Client: My target is a PilZ domain-containing protein from Clostridia: MFFNSKKTKAKKENEARLKRINNFEVRYVTTRDPNQYGESIIGKGCVINILNNQFIIQSDSNVIFTHSIESLQCSELMSQNGIILSYTDDKTGEYVEVIAYYKYHRK

The starting design is an 88-residue minibinder: MSAKQEFLRFLEDVLYLTRVKKGLSYDDPDFKRFKKIMERLHDLVKSGDKKYKKEIKSLFDQAYDIYPELRKGPVPKEAADLIRRVFG

Here is the predicted structure of the unmutated complex.
């Protein structure tokens, strides 16, 4: 019996969306300041890989972003040229948000 | 970044954070209505046409009626500022 079916459904929807972009090429990864609308590029020419339940964005040998797909929130931009990824660290409460901009549009 | 691009990114943030903070499924009926309002706003802001200023304000009010807690946070003041900067 599912006690939190609404929350479980949202989690499964996020995981499915993350899996659909496995192996995607990413032109830019940015981070946002939640108090401002500026973005800082933290990676260029990256690839998304899902390995051992981790969603990983890396450029060559440099890991730009990694987090468990089970607790990673995501939503594609309304422009459809990228995806917002975020999580809150359960222990510290720190909110982390990045945007991955796809190398190829319309996927 | 231009004021229009800031407005478009603001709309993306409002849509995303509303879903995440409330733990909403993409299939939630209220969220689906909210998302359609945000998508219409995104289209109107992208156009940059000043004739839509009144409709943009009305659409924000409709969005706030779905999730009234948005009125208590920073969204309405930031929306008003962005409307002024882009649409006068």
């Amino acid at each position: 019996m599912f006690f939190n079916s609404k929350k479980t459904k949202a989690k499964k929807e996020n995981e499915a969306r993350l899996k659909r972009i496995n192996n995607f090429e990413v032109r830019y990864v940015t981070t946002r300041d939640p108090n401002q609308y500026g973005e800082s590029i933290i990676g260029k020419g990256c690839v998304i890989n899902i390995l051992n339940n981790q969603f990983i964005i890396q450029s060559d040998s440099n890991v730009i972003f990694t987090h468990s797909i089970e607790s990673l929130q995501c939503s594609e931009l309304m422009s459809q040229n990228g995806i917002i990824l975020s999580y809150t660290d359960d222990k510290t409460g720190e909110y982390v948000e990045v945007i991955a901009y796809y190398k190829y549009h319309r996927k | 970044m231009s004021a229009k691009q800031e407005f478009l990114r603001f709309l993306e943030d409002v849509l995303y954070l509303t879903r995440v903070k409330k733990g909403l499924s993409y299939d939630d009926p209220d969220f689906k209505r909210f998302k359609k309002i945000m998508e219409r706003l995104h289209d109107l802001v992208k156009s940059g046409d000043k004739k839509y200023k009144k409709e943009i304000k009305s659409l924000f009010d409709q969005a706030y009626d779905i999730y009234p807690e948005l009125r208590k946070g920073p969204v309405p003041k930031e929306a008003a500022d962005l409307i002024r900067r882009v649409f006068g």

What does the site look like?

Consultant: The binder's first helix lies across target strands bearing Q73, C74, S75, I84, S86 and E97, flanked by loops carrying R32, Y37, E39, L77 and M78. A binder loop, at residues 25 to 27, meets the target's helical K9, E13, N14 and R17. Every structure and outcome here reflects a computed view of the interface, not a laboratory measurement. Each variant is built on and compared with the incumbent, the best design so far.

Client: How do you rate R9E with Y16V as a modification to binding?

Consultant: Very harmful, by prediction. Binder R9 starts out paired with target E39, while Y16 lies across the strands, hydrogen bonding to target Q73 and S86. The variant cannot be placed reliably, so its contacts are unknown. Valine lacks tyrosine's reach and hydroxyl, but neither edit can be blamed alone.

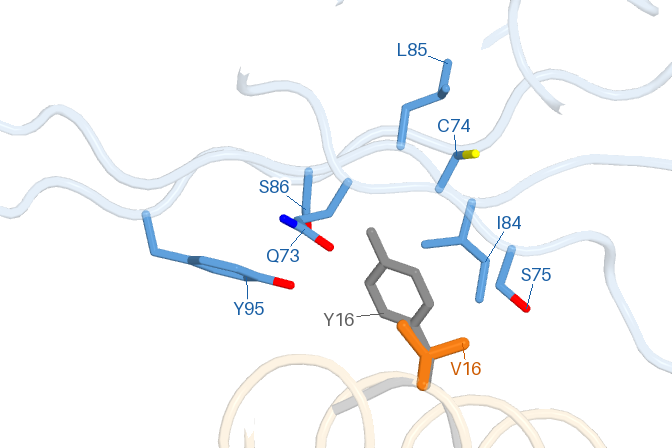
Y16V overlaid on the earlier pose near target Q73, S75, I84 and S86, with the old side chain gray, the new one orange and target residues blue. In every panel, a dashed line is a polar contact in that particular model; the text follows the consensus of the predictions, so the two can differ.

Client: True or false: Y16H alone would cost some binding.

Consultant: True, predicted binding drops, and the starting design stays. Histidine may fall short of tyrosine's hydrogen bonds to target Q73 and S86 in this setting, but there is no dependable pose to confirm that.

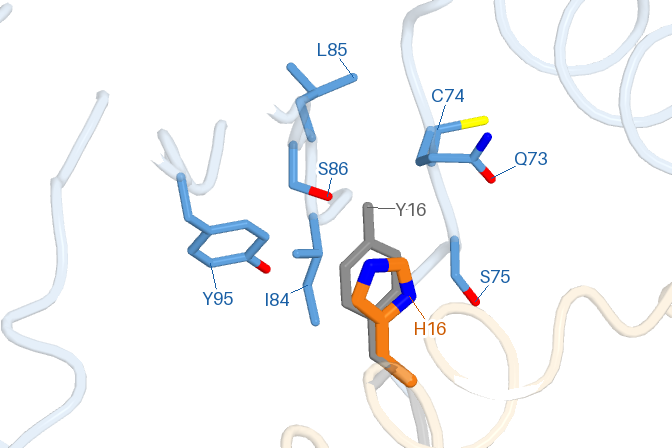
Y16H overlaid on the earlier pose, beside target Q73, S75, I84 and S86.

Client: What is the impact of E12D with Y26D on binding strength?

Consultant: Predicted strength increases greatly, making this the incumbent. Binder D26 gives up tyrosine's hydrogen bonds to target N14 and C74 but forms a salt bridge with target R17. The shorter D12 still touches target L77 and bonds to the M78 backbone, losing its bond to S79. The new charge pair is a plausible cause, though the edits are not separated.

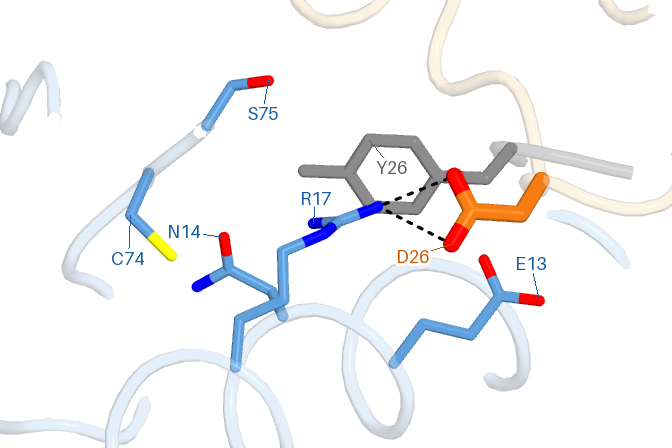
Y26D with target E13, N14, R17 and C74.

Client: Is the variant with D13L and L17R likely to gain or lose affinity?

Consultant: It is expected to gain, and both edits carry forward. Binder D13 pairs with target R32 but sits near the acidic E97; leucine instead rests against R32 and I84. At binder position 17, a leucine that only grazes target Y95 becomes an arginine bridging to E97. Together they probably suit that acid better. Binder R9 also shifts from target R32 and E39 toward L77 and Y101.

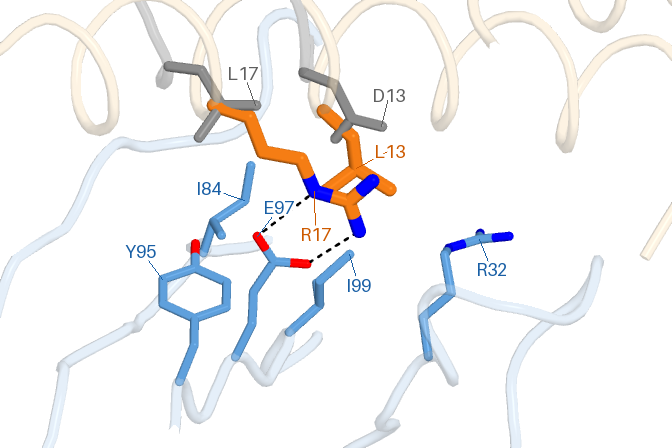
D13L and L17R with target R32, I84, Y95 and E97.

Client: Does Y16L with E78Y reduce how well the binder holds on?

Consultant: Yes, the modelled hold is much reduced. L16 still touches target C74, S75 and I84 but cannot make tyrosine's hydrogen bonds to Q73 and S86. Binder position 78 also loses its contact with target Y37. A purely hydrophobic residue may suit the serine-lined patch poorly, though either edit could contribute.

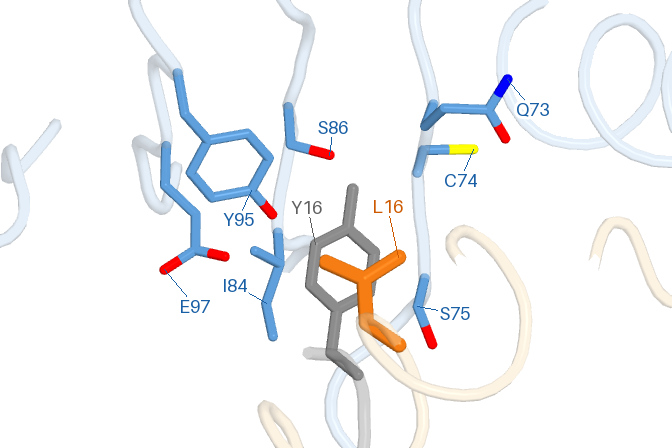
Y16L with target Q73, C74, S75, I84 and S86.

Client: How would you rate H42W?

Consultant: Neutral, by prediction, so H42 stays. Histidine and tryptophan both lean on target M78 and S79 from the binder's second helix. The larger ring apparently fits but finds no new partner.

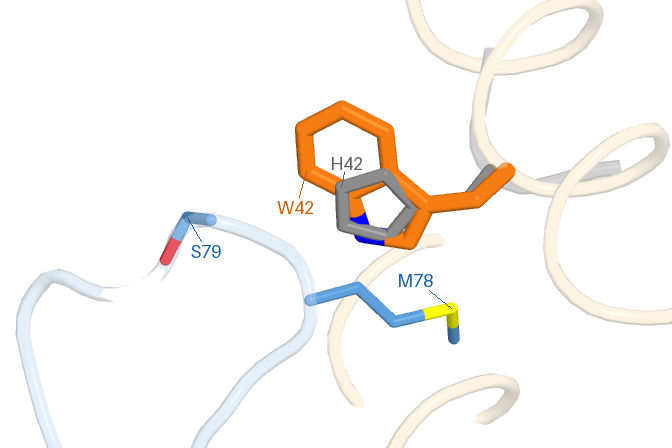
H42W with target M78 and S79.

Client: True or false: L11P with H42N would cost some binding.

Consultant: True, and the predicted loss is large. N42 keeps target M78 but loses S79, while binder position 11 only brushes M78 before and after. Proline lacks the backbone hydrogen a helix needs, so it may distort the main binding helix. That would fit binder R9 leaving target L77 and binder L13 leaving target I84, but the proline's effect is not isolated.

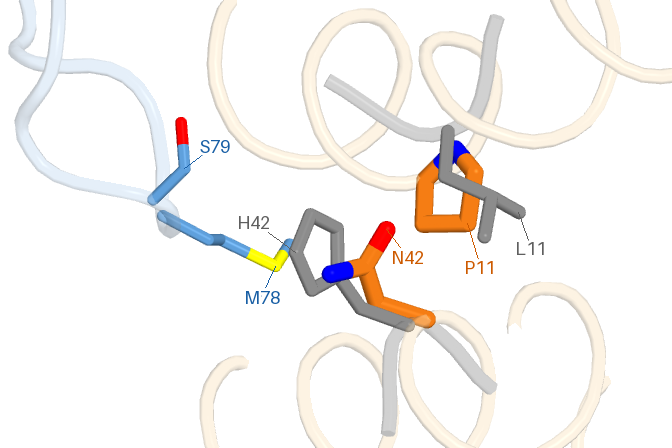
H42N and L11P with target M78 and S79.

Client: What impact do R9L and Y16N have on binding strength?

Consultant: Computed strength is about the same, and the incumbent stands. L9 trades target L77, S79 and Y101 for contact with target E39. N16 loses tyrosine's bonds to target Q73 and S86, but hydrogen bonds to S75 and still touches I84. This suggests a small polar residue can stand in for the ring if it finds a partner.

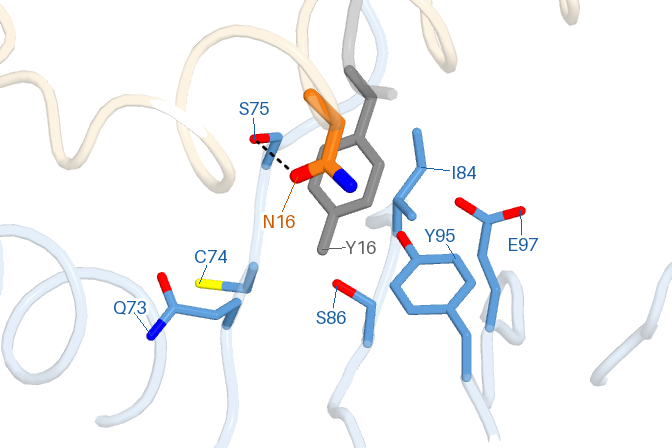
Y16N with target Q73, S75, I84 and S86.

Client: Would D12L with H42F gain or lose affinity?

Consultant: It is predicted to lose a great deal, with no reliable placement on the target. Binder D12 hydrogen bonds to the backbone of target M78, which leucine's side chain cannot do. Since binder position 42 tolerates tryptophan against target M78 and S79, I suspect D12L more than the phenylalanine, though that is an inference.

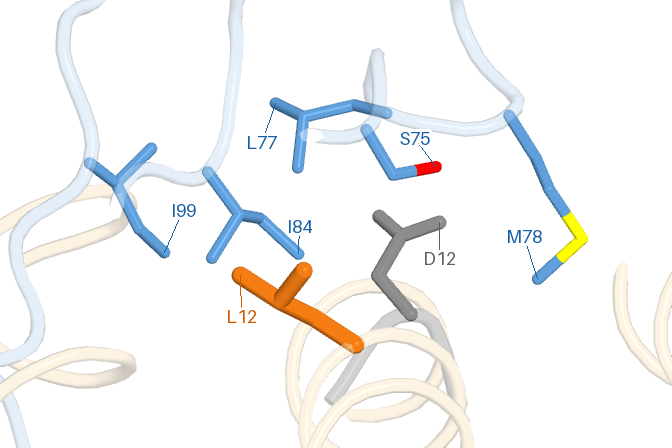
D12L overlaid on the earlier pose, near target L77, M78 and I84.

Client: Does D12K with R17F weaken the hold?

Consultant: Yes, the expected hold is far weaker. The edits remove the aspartate that bonds to the target's M78 backbone and the arginine that pairs with target E97. Lysine reverses the first charge and phenylalanine erases the second. With no trustworthy pose, I cannot divide the damage between them.

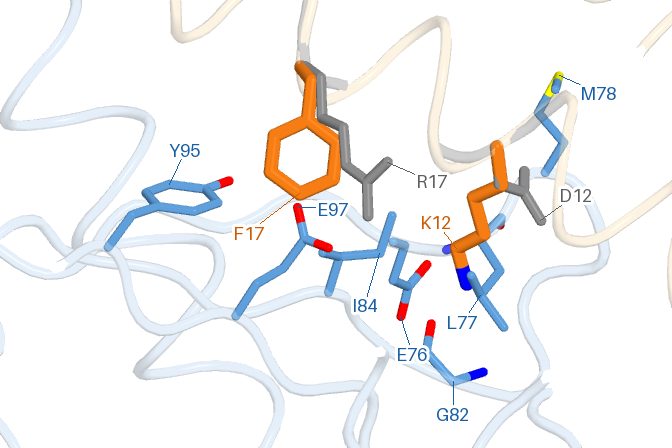
R17F and D12K overlaid on the earlier pose, near target L77, M78, Y95 and E97.

Client: How do you rate Y16H on the present incumbent?

Consultant: Beneficial, by prediction, and it becomes the incumbent. H16 keeps contact with target Q73, C74, S75 and I84 and a hydrogen bond to S86, exchanging tyrosine's backbone bonds for one to S75. Binder R19 also gains a bond to target S75, and binder S25 to target E13. The same edit hurts the starting design, so the intervening edits presumably help seat the smaller ring between the serines.

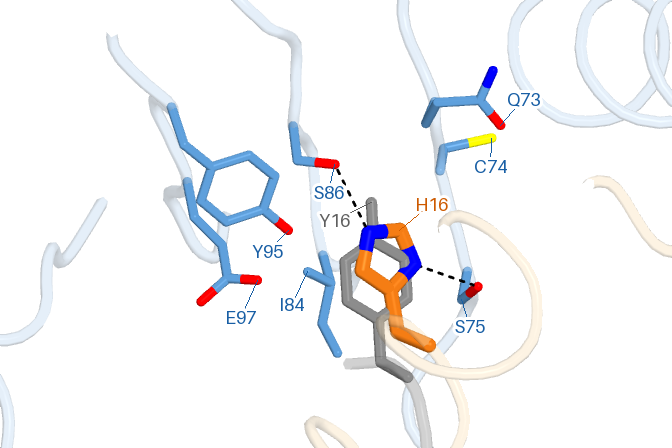
Y16H with target Q73, C74, S75, I84 and S86.

Client: True or false: R9E with E78R would cost some binding.

Consultant: False; predicted binding is retained, though neither edit is kept. Binder R9 stretches across target E39, L77, I99 and Y101. Glutamate keeps I99 and pairs with target R32, but sits near the like charge of target E39, so gains and losses may cancel. Binder R78 adds contact with target Y37.

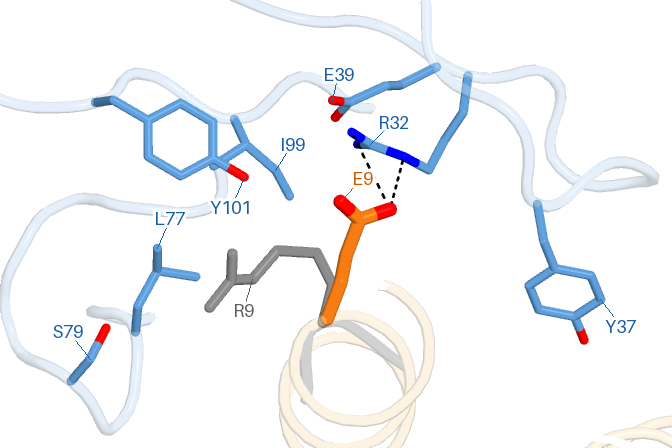
R9E with target R32, E39, L77, I99 and Y101.

Client: What is the impact of E78R alone?

Consultant: Modelled binding strength is essentially unaffected, so E78 stays. That glutamate has no consistent partner in the incumbent, and arginine only skims target Q36 and Y37. The position seems too peripheral for its charge to matter.

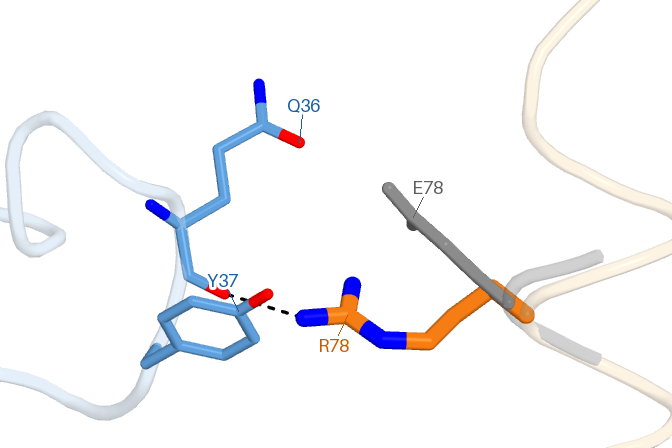
E78R with target Q36 and Y37.

Client: Is R9N with R19S likely to gain or lose affinity?

Consultant: It is expected to lose. N9 hydrogen bonds to target E39 but gives up L77, I99 and Y101. S19 loses arginine's bonds to target S75 and the C74 backbone. Other variants tolerate replacing binder R9, which points toward R19S without proving it responsible.

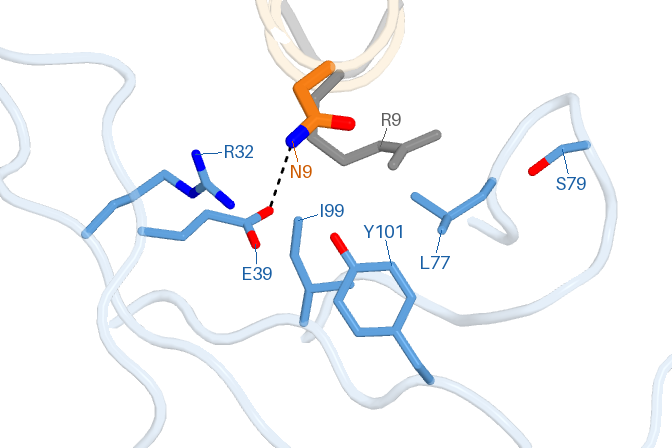
R9N with target E39, L77, I99 and Y101.

Client: Does L15F reduce the hold on the target?

Consultant: No, the computed hold hardly changes, and L15 stays. Either side chain rests against target M78. Leucine seems to supply enough hydrophobic surface for that methionine already.

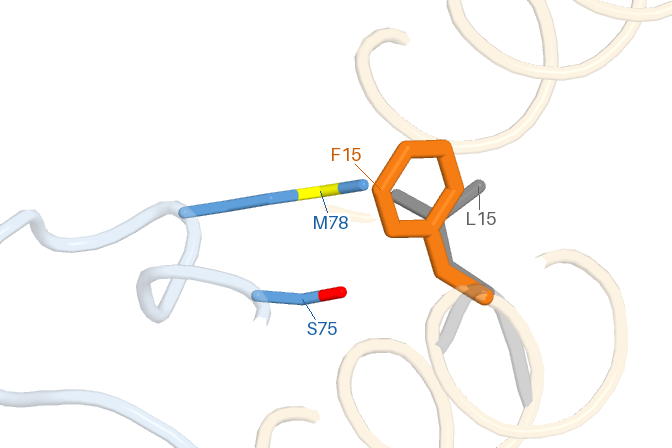
L15F with target S75 and M78.

Client: How would you rate L13R with R17E?

Consultant: Neutral, by prediction, so the incumbent remains. Binder E17 loses the salt bridge to target E97 and puts a like charge beside it, but binder R13 takes over the bridge, despite lying near target R32. The positive partner for E97 can apparently come from either turn of the helix.

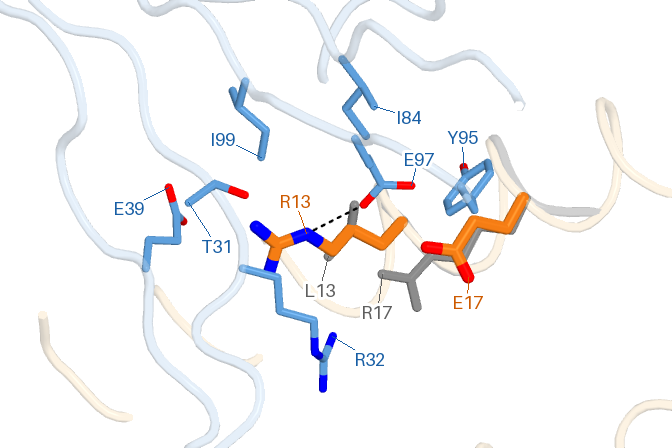
L13R and R17E with target R32, I84 and E97.

Client: True or false: D26A with H42V would cost some binding.

Consultant: False; binding is predicted to hold, without displacing the incumbent. A26 keeps its backbone hydrogen bond to target E13, losing both the bridge to target R17 and the repulsion from E13, which may offset each other. V42 retains target M78 but not S79. This cautions against crediting the D26 salt bridge alone for the earlier large gain.

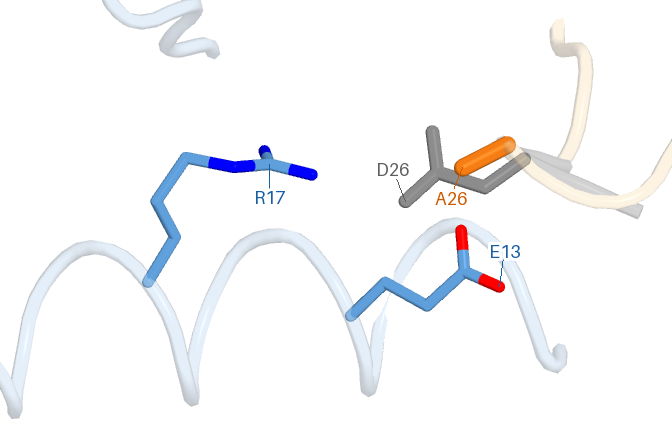
D26A with target E13 and R17.

Client: Which design ranks best overall?

Consultant: The one carrying E12D, D13L, Y16H, L17R and Y26D. It ranks far above the start, with a confidently predicted interface: MSAKQEFLRFLDLVLHRTRVKKGLSDDDPDFKRFKKIMERLHDLVKSGDKKYKKEIKSLFDQAYDIYPELRKGPVPKEAADLIRRVFG

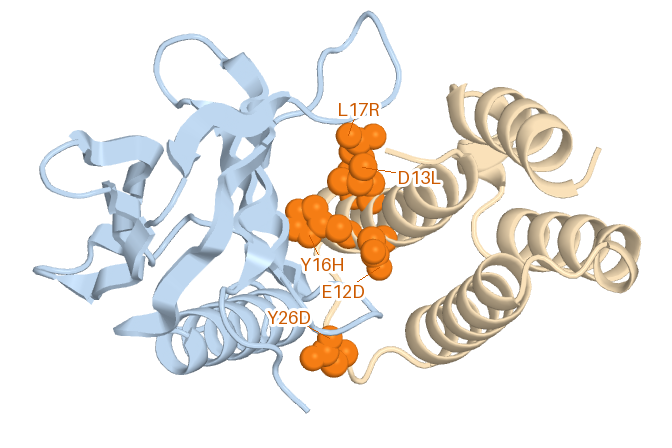
The final complex, with the target pale blue, the binder pale orange and side chains that differ from the start as orange spheres.

Client: What does this target want from a binder?

Consultant: The predictions favor an interface carried by the binder's first helix. That means aspartate at 12 for the target's M78 backbone, and a hydrogen-bonding side chain at 16 for target S75 and S86, with histidine preferred only alongside the other retained edits. They favor leucine at 13 with arginine at 17 facing target E97, although arginine at 13 can supply that charge, and probably arginine at 19 to reach target C74 and S75.

Binder positions 15 and 42 cover target M78 and accept hydrophobic side chains of different sizes, while 9, 26 and 78 allow some latitude. The variants predicted to fare worst include those with proline in the binding helix, leucine or lysine at 12, or valine or leucine at 16. Each comes paired with another edit, but all are sensible to avoid.